The starting design is an 80-residue minibinder that sits against a bacterial N-acetyltransferase through its third and fourth helices and the loop between them. All structures and changes in binding described here are computed, not measured.

Target sequence: MLHRDSHAKTEKRGNDMTADKTGAEATVTAEEGRYVIAVEGQTVGLADFADRDGQRVFYHTEIDSSFGGRGLATILVEEALNESRAEGKRIVPVCSMIGTVLKKHPEFDDITDPVTPDVHRWLRTR

Starting binder sequence: MNEAYEKIREYLERKGSESARRLLALLEKIKREGIEEYFEEPFSNMLAFLEDEDGEESIEILVKIFHEIFIKAYKEYLAQ

The two are predicted to dock like this:
Amino acid sequence: MLHRDSHAKTEKRGNDMTADKTGAEATVTAEEGRYVIAVEGQTVGLADFADRDGQRVFYHTEIDSSFGGRGLATILVEEALNESRAEGKRIVPVCSMIGTVLKKHPEFDDITDPVTPDVHRWLRTR
Amino acid sequence: MNEAYEKIREYLERKGSESARRLLALLEKIKREGIEEYFEEPFSNMLAFLEDEDGEESIEILVKIFHEIFIKAYKEYLAQ
């Protein structure tokens, strides 16, 4: 007679809980100028960005080499892209990891801007 | 040559598939043209991506990415 499906919805705010390939909990969190990914509370990767003119310019990505092969780079980048779109930002993939993952996600094509010499100059002088 | 490049070469040689051979050919062209310094960051990212998503689809994506980077570098630095 009774059931406990009372969770109507939960609006997440910038965390996304996803299991990596080993089953461990991976969490992506937004910080000032970067997204970070943690596995079971330990930060193991990041994607750095700088905003300009409605563009989110992703210029560096890394995953701790001892955590390679677990799908963490993909989780990090996919969440960063989803959150950037939700904020109304356009994507500039200066870092090739971002550009590589974008190849798997054509749904972002209409908000992805080319990496131009102007963007590179701006990054150097900001 | 950097460590990421060598690991990628060994992986592709073991794979032996058509897409792996195409990527190997592109890597050899980058080395032959003497422009691998423009690819240091892309090599590291390529290795990380392959460690996450091993398979033929991933290799084909990397062929596209590295080809795009090569064309841009060639037009901007080598052929002007």

On binder helix 3, Glu41 and Asn45 hydrogen-bond to target Ser96, Phe49 lies against target Met97, Thr100 and Lys104, and Asp52 bonds to the target backbone around Gly71. The binder's loop residue Glu53 pairs with target Lys104. On helix 4, Ile61 and Ile65 rest against target Lys103 and its neighbours, Glu68 forms a salt bridge with that lysine, and Lys72 reaches the backbone of target Val115. Each variant is built on the running best and compared with it.

The Ala48 to Ile variant is predicted to bind the target much more strongly. Alanine, on helix 3, only grazes target Met97, whereas isoleucine packs against it, and binder Ile65 gains contact with target Gly99. The larger hydrophobic side chain probably fills space beside the methionine. This variant becomes the running best.

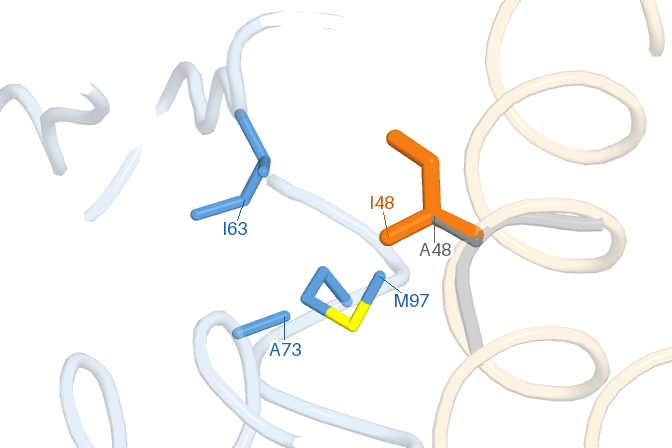
Ala48 to Ile near target Ile63, Ala73 and Met97, with the old side chain gray, the new one orange and target residues blue. In every panel, a dashed line is a polar contact in that particular model; the text counts only contacts that most of the models share.

Predicted affinity after Asp52 to Asn is sharply reduced. In the running best, this helix 3 aspartate hydrogen-bonds to the backbone of target Gly69, Gly71, Leu72 and Ala73, where a loop enters a helix. The variant cannot be placed reliably. Backbone amides at such sites often cradle an anion, so the lost charge is a likely cause.

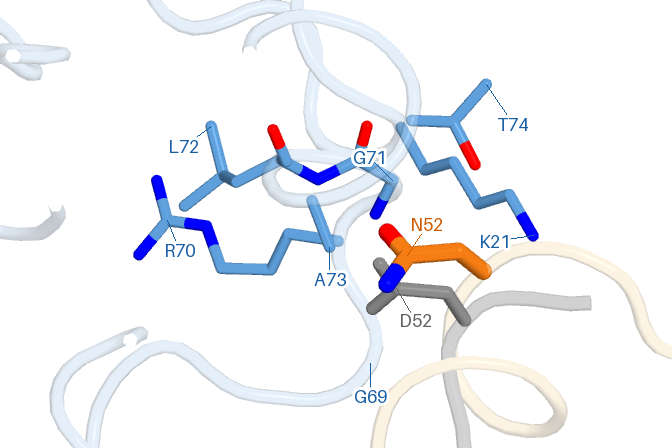
Asp52 to Asn beside target Lys21 and Gly69 through Thr74.

In silico, Asn45 to Phe should lower affinity greatly. Asparagine, on helix 3, hydrogen-bonds to target Ser96 while touching Met97, and no dependable binding mode emerges for its replacement. A phenyl ring cannot make that bond and may be too bulky here.

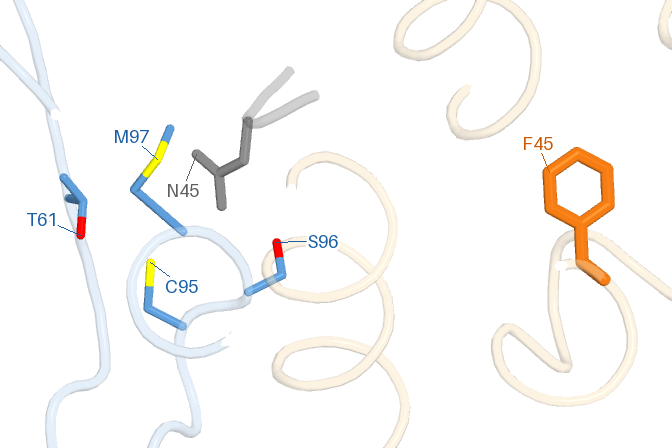
Asn45 to Phe, overlaid on the earlier design's pose, near target Thr61, Cys95, Ser96 and Met97.

The Ile48 to Gly variant is modelled as binding far more weakly. It removes the side chain that meets target Met97, and its position on the target is uncertain. Glycine probably leaves a gap and may also loosen helix 3.

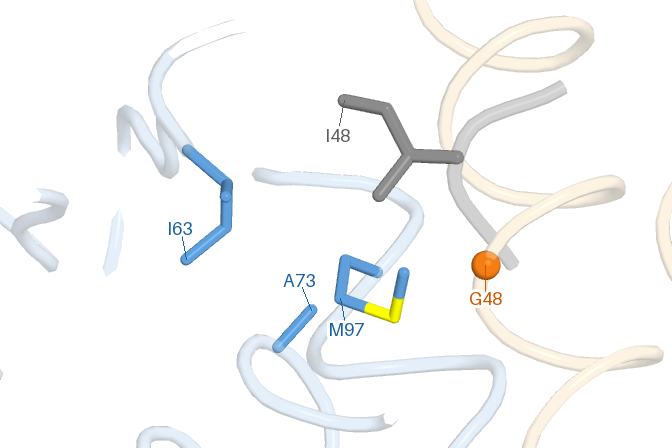
Ile48 to Gly with target Ile63, Ala73 and Met97.

Computed affinity after Glu51 to Asn falls steeply. The glutamate, on helix 3, only brushes target Gly68 and Gly69, and the variant yields no convincing complex. Such light contacts do not explain the loss, although asparagine's lower helix propensity could contribute.

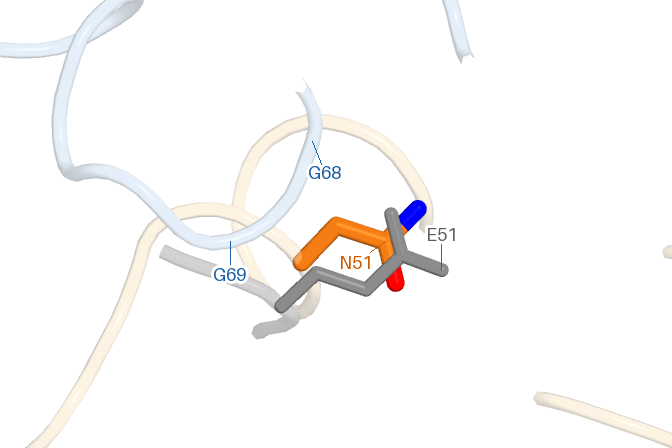
Glu51 to Asn, overlaid on the earlier design's pose, near target Gly68 and Gly69.

By prediction, Ile48 to Leu should leave affinity about the same. Leucine keeps the contact with target Met97 and also reaches Ile63 and Ala73. Meanwhile, binder Asp52 trades its bond to target Gly69 for one to Thr74, and binder Glu53 approaches the like-charged target Glu78, perhaps offsetting the extra packing. Either aliphatic side chain seems to fit, and the running best keeps Ile48.

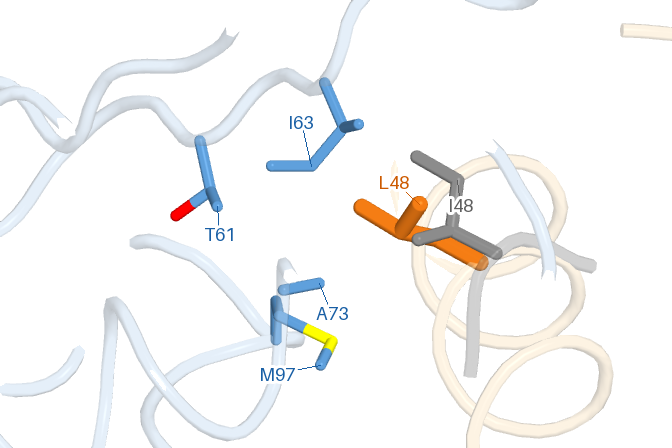
Ile48 to Leu among target Thr61, Ile63, Ala73 and Met97.

The variant combining Asn45 to His and Phe49 to Leu is expected to bind much more weakly. Histidine still bonds to target Ser96 and adds contacts with Cys95 and the Met97 backbone. Leucine, one turn along helix 3, retains target Met97 and Thr100 but misses Lys104. Binder Ile61 also leaves target Lys103 and Lys104, and binder Glu53 loses target Thr74. These losses apparently outweigh the gains, which include a salt bridge from binder Asp54 to target Lys21, but neither substitution can be blamed alone.

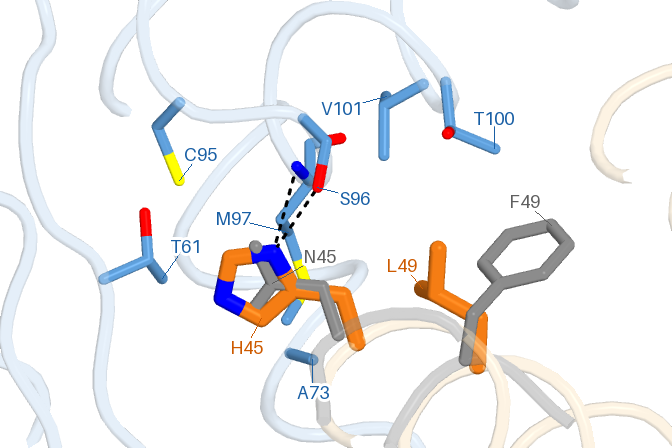
Asn45 to His and Phe49 to Leu near target Cys95, Ser96, Met97 and Thr100.

Modelled affinity after Ile61 to Ser is greatly reduced. Isoleucine, on helix 4, lies against target Lys103 and Lys104, whereas the serine variant has no well-defined placement. A small polar group is probably a poor partner for the hydrocarbon stems of these lysines.

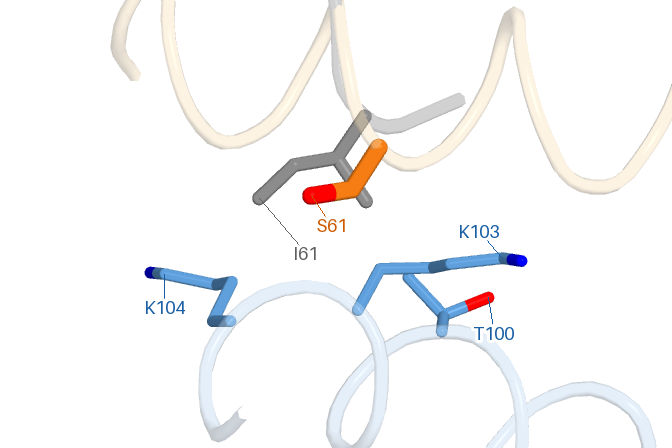
Ile61 to Ser facing target Thr100, Lys103 and Lys104.

In silico, Asp52 to Tyr should weaken binding severely. Aspartate bonds to the target backbone between Gly69 and Ala73, and no trustworthy complex is obtained with tyrosine. Like asparagine, tyrosine is neutral, again suggesting a need for negative charge, and its ring may also crowd the loop.

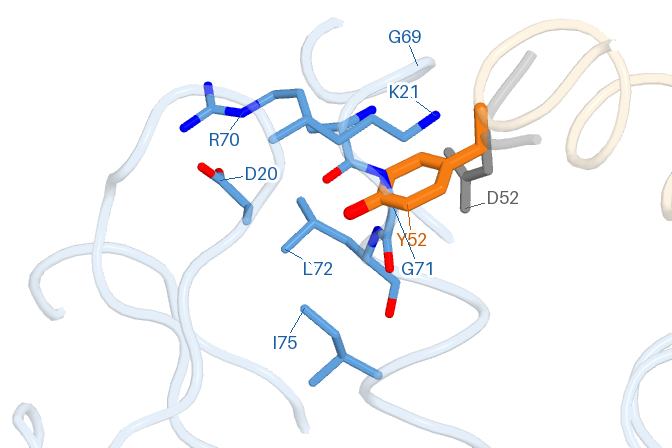
Asp52 to Tyr, overlaid on the earlier design's pose, near target Lys21 and Gly69 through Leu72.

The variant with Glu36 to Met and Glu56 to Asp is predicted to bind more strongly. Neither position, on helices 3 and 4 respectively, touches the target consistently before or after. Binder Ile48 gains contact with target Ile63, but the contacts offer no direct explanation, and the two effects cannot be separated. Both substitutions enter the running best.

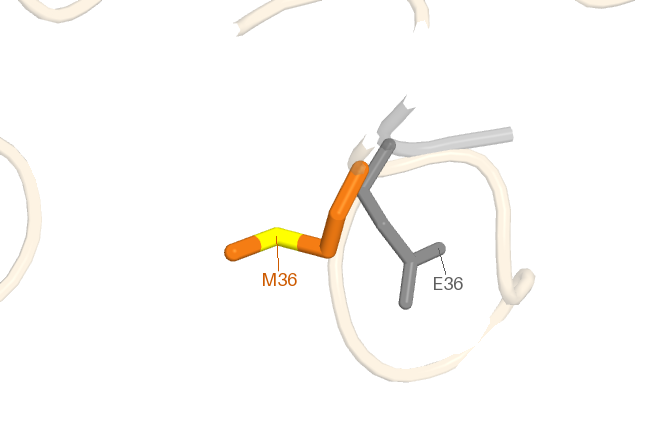
Glu36 to Met, with no target residue close enough to draw.

Computed affinity after Leu62 to Met is improved. Leucine, on helix 4, scarcely reaches target Thr100, whereas methionine settles against it, plausibly because its chain is longer and more flexible. Binder Asp52 also gains packing against target Gly69. Met62 is carried forward.

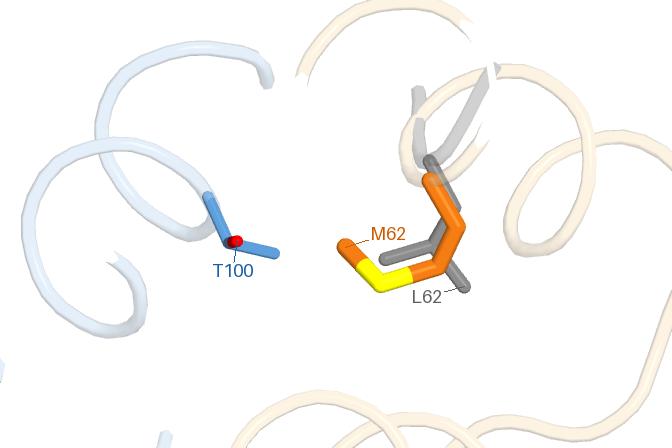
Leu62 to Met beside target Thr100.

By prediction, Phe66 to Tyr should lower affinity. Phenylalanine, on helix 4, has no persistent target contact, while tyrosine touches and hydrogen-bonds to target Ser96. Binder Glu41 gains packing on target His60, but binder Phe49, Asp52 and Met62 lose packing on target Lys104, Gly69 and Thr100, respectively. The new bond may come at the cost of the wider fit.

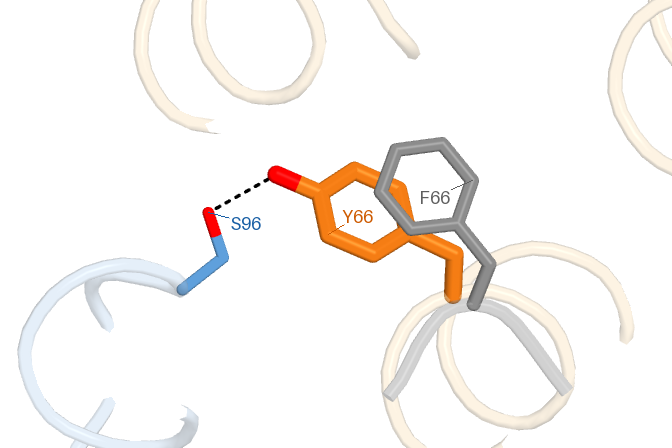
Phe66 to Tyr beside target Ser96.

The variant pairing Glu41 to Leu with Asn45 to Ser is modelled as binding far more weakly. In the running best, these helix 3 residues hydrogen-bond to target His60 and Ser96, respectively, and the variant finds no reliable orientation. Leucine's side chain cannot hydrogen-bond and serine may be too short, though their shares of the loss are unknown.

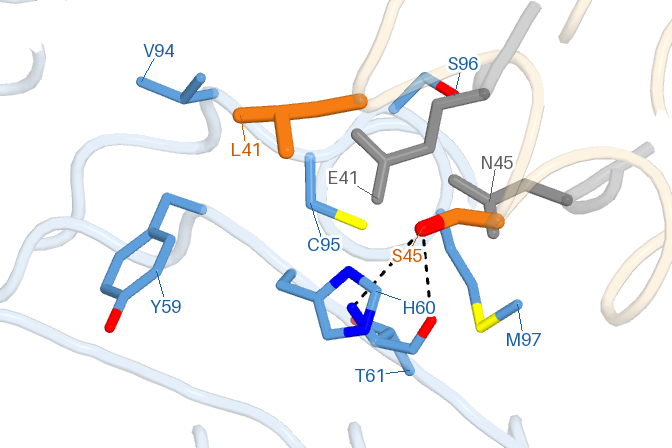
Glu41 to Leu and Asn45 to Ser near target Tyr59, His60, Ser96 and Met97.

Predicted affinity after Glu51 to Asp drops sharply. Glutamate skims target Gly68 and Gly69, aspartate skims only Gly69, and binder Asp52 stops packing on that glycine. These small changes hardly account for the result. Aspartate, like asparagine, favors helices less than glutamate does, so both may unsettle the neighbouring Asp52.

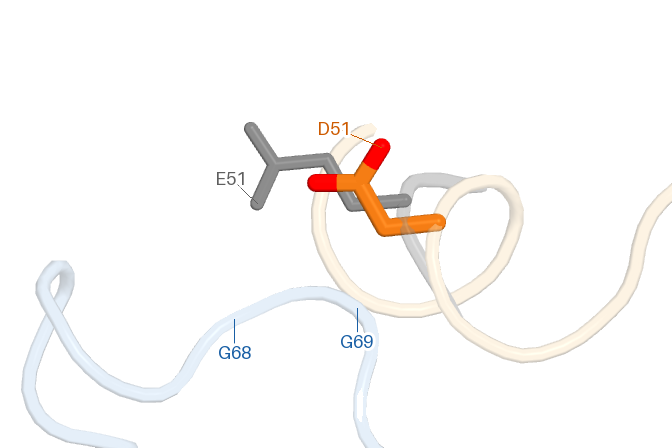
Glu51 to Asp near target Gly68 and Gly69.

In silico, Pro42 to His together with Ile61 to Lys should lower affinity greatly. Proline, on helix 3, has only glancing contact with target Ser96, while isoleucine covers target Lys103 and Lys104. The variant's placement is unresolved. Repulsion between lysines and lost hydrophobic packing are plausible causes, but the histidine may also contribute.

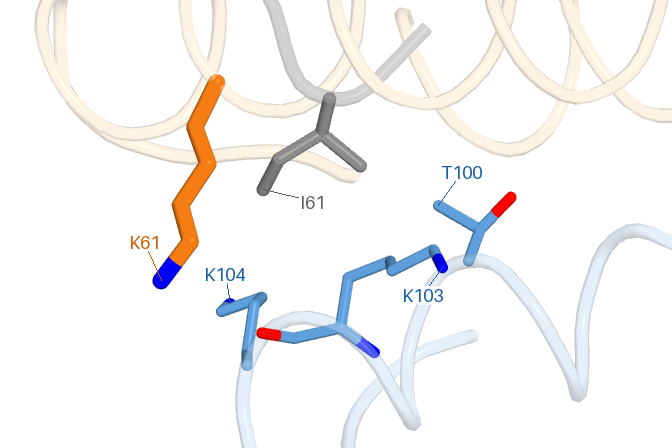
Ile61 to Lys, overlaid on the earlier design's pose, facing target Thr100, Lys103 and Lys104.

The Glu53 to Asp variant is expected to bind much more weakly. The shorter loop residue keeps the salt bridge to target Lys104 but loses the hydrogen bond to Thr74. Binder Asp52 also loses its packing on target Gly69 and its bonds to the Arg70 and Leu72 backbone. Glutamate's length probably lets it serve both partners without displacing its neighbour.

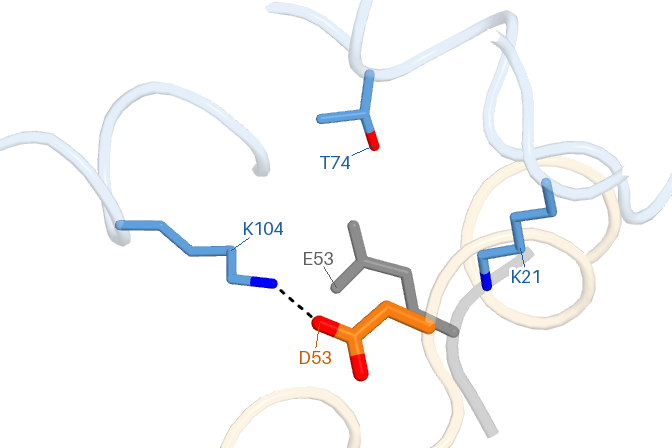
Glu53 to Asp with target Lys21, Thr74 and Lys104.

Computed affinity after Glu68 to Asn is reduced. Glutamate, on helix 4, forms a salt bridge with target Lys103, whereas the shorter, neutral asparagine makes no lasting contact. Binder Asp52 also loses packing on target Gly69, but the missing charge pair is the simplest explanation.

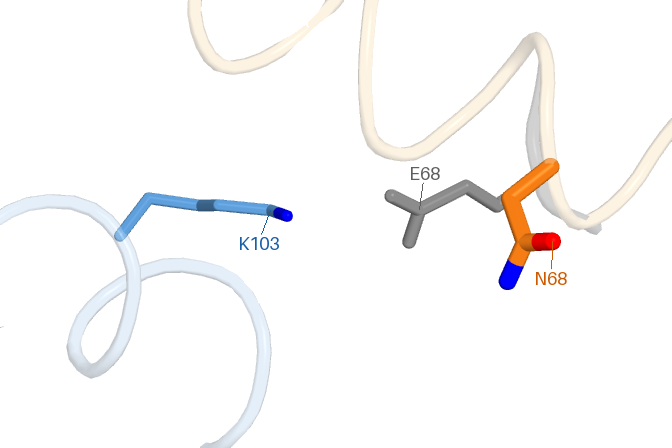
Glu68 to Asn beside target Lys103.

The best design overall carries Glu36 to Met, Ala48 to Ile, Glu56 to Asp and Leu62 to Met. Its interface is modelled with confidence, and it is predicted to bind far more strongly than the starting design.

Final binder sequence: MNEAYEKIREYLERKGSESARRLLALLEKIKREGIMEYFEEPFSNMLIFLEDEDGDESIEIMVKIFHEIFIKAYKEYLAQ

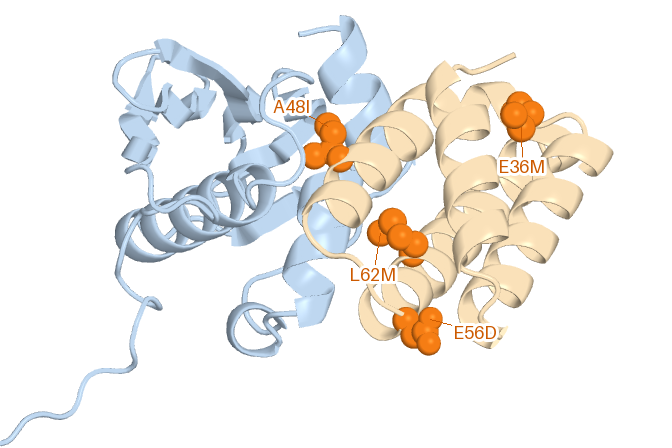
The whole final complex, with the target pale blue, the binder pale orange and side chains that differ from the start as orange spheres.

The predictions favor a binder that combines well-placed acidic groups with hydrophobic packing. They favor aspartate at position 52 against the target backbone from Gly69 to Ala73, glutamate at 53 between target Thr74 and Lys104, and glutamate at 68 opposite target Lys103. Glutamate is also preferred at 51, despite little contact. Packing is best served by isoleucine or leucine at 48 against target Met97, isoleucine at 61 along target Lys103 and Lys104, and methionine at 62 on target Thr100, while asparagine at 45 suits target Ser96. Binder Glu41, Phe49 and Ile65 complete the interface, though none is varied alone, and Met36 and Asp56 are supported only as a pair.

The predictions disfavor neutral residues at 52, shorter side chains at 51, 53 or 68, glycine or alanine at 48, a polar residue at 61, phenylalanine at 45 and tyrosine at 66. They also suggest that an added contact is worth little when established ones are lost in exchange.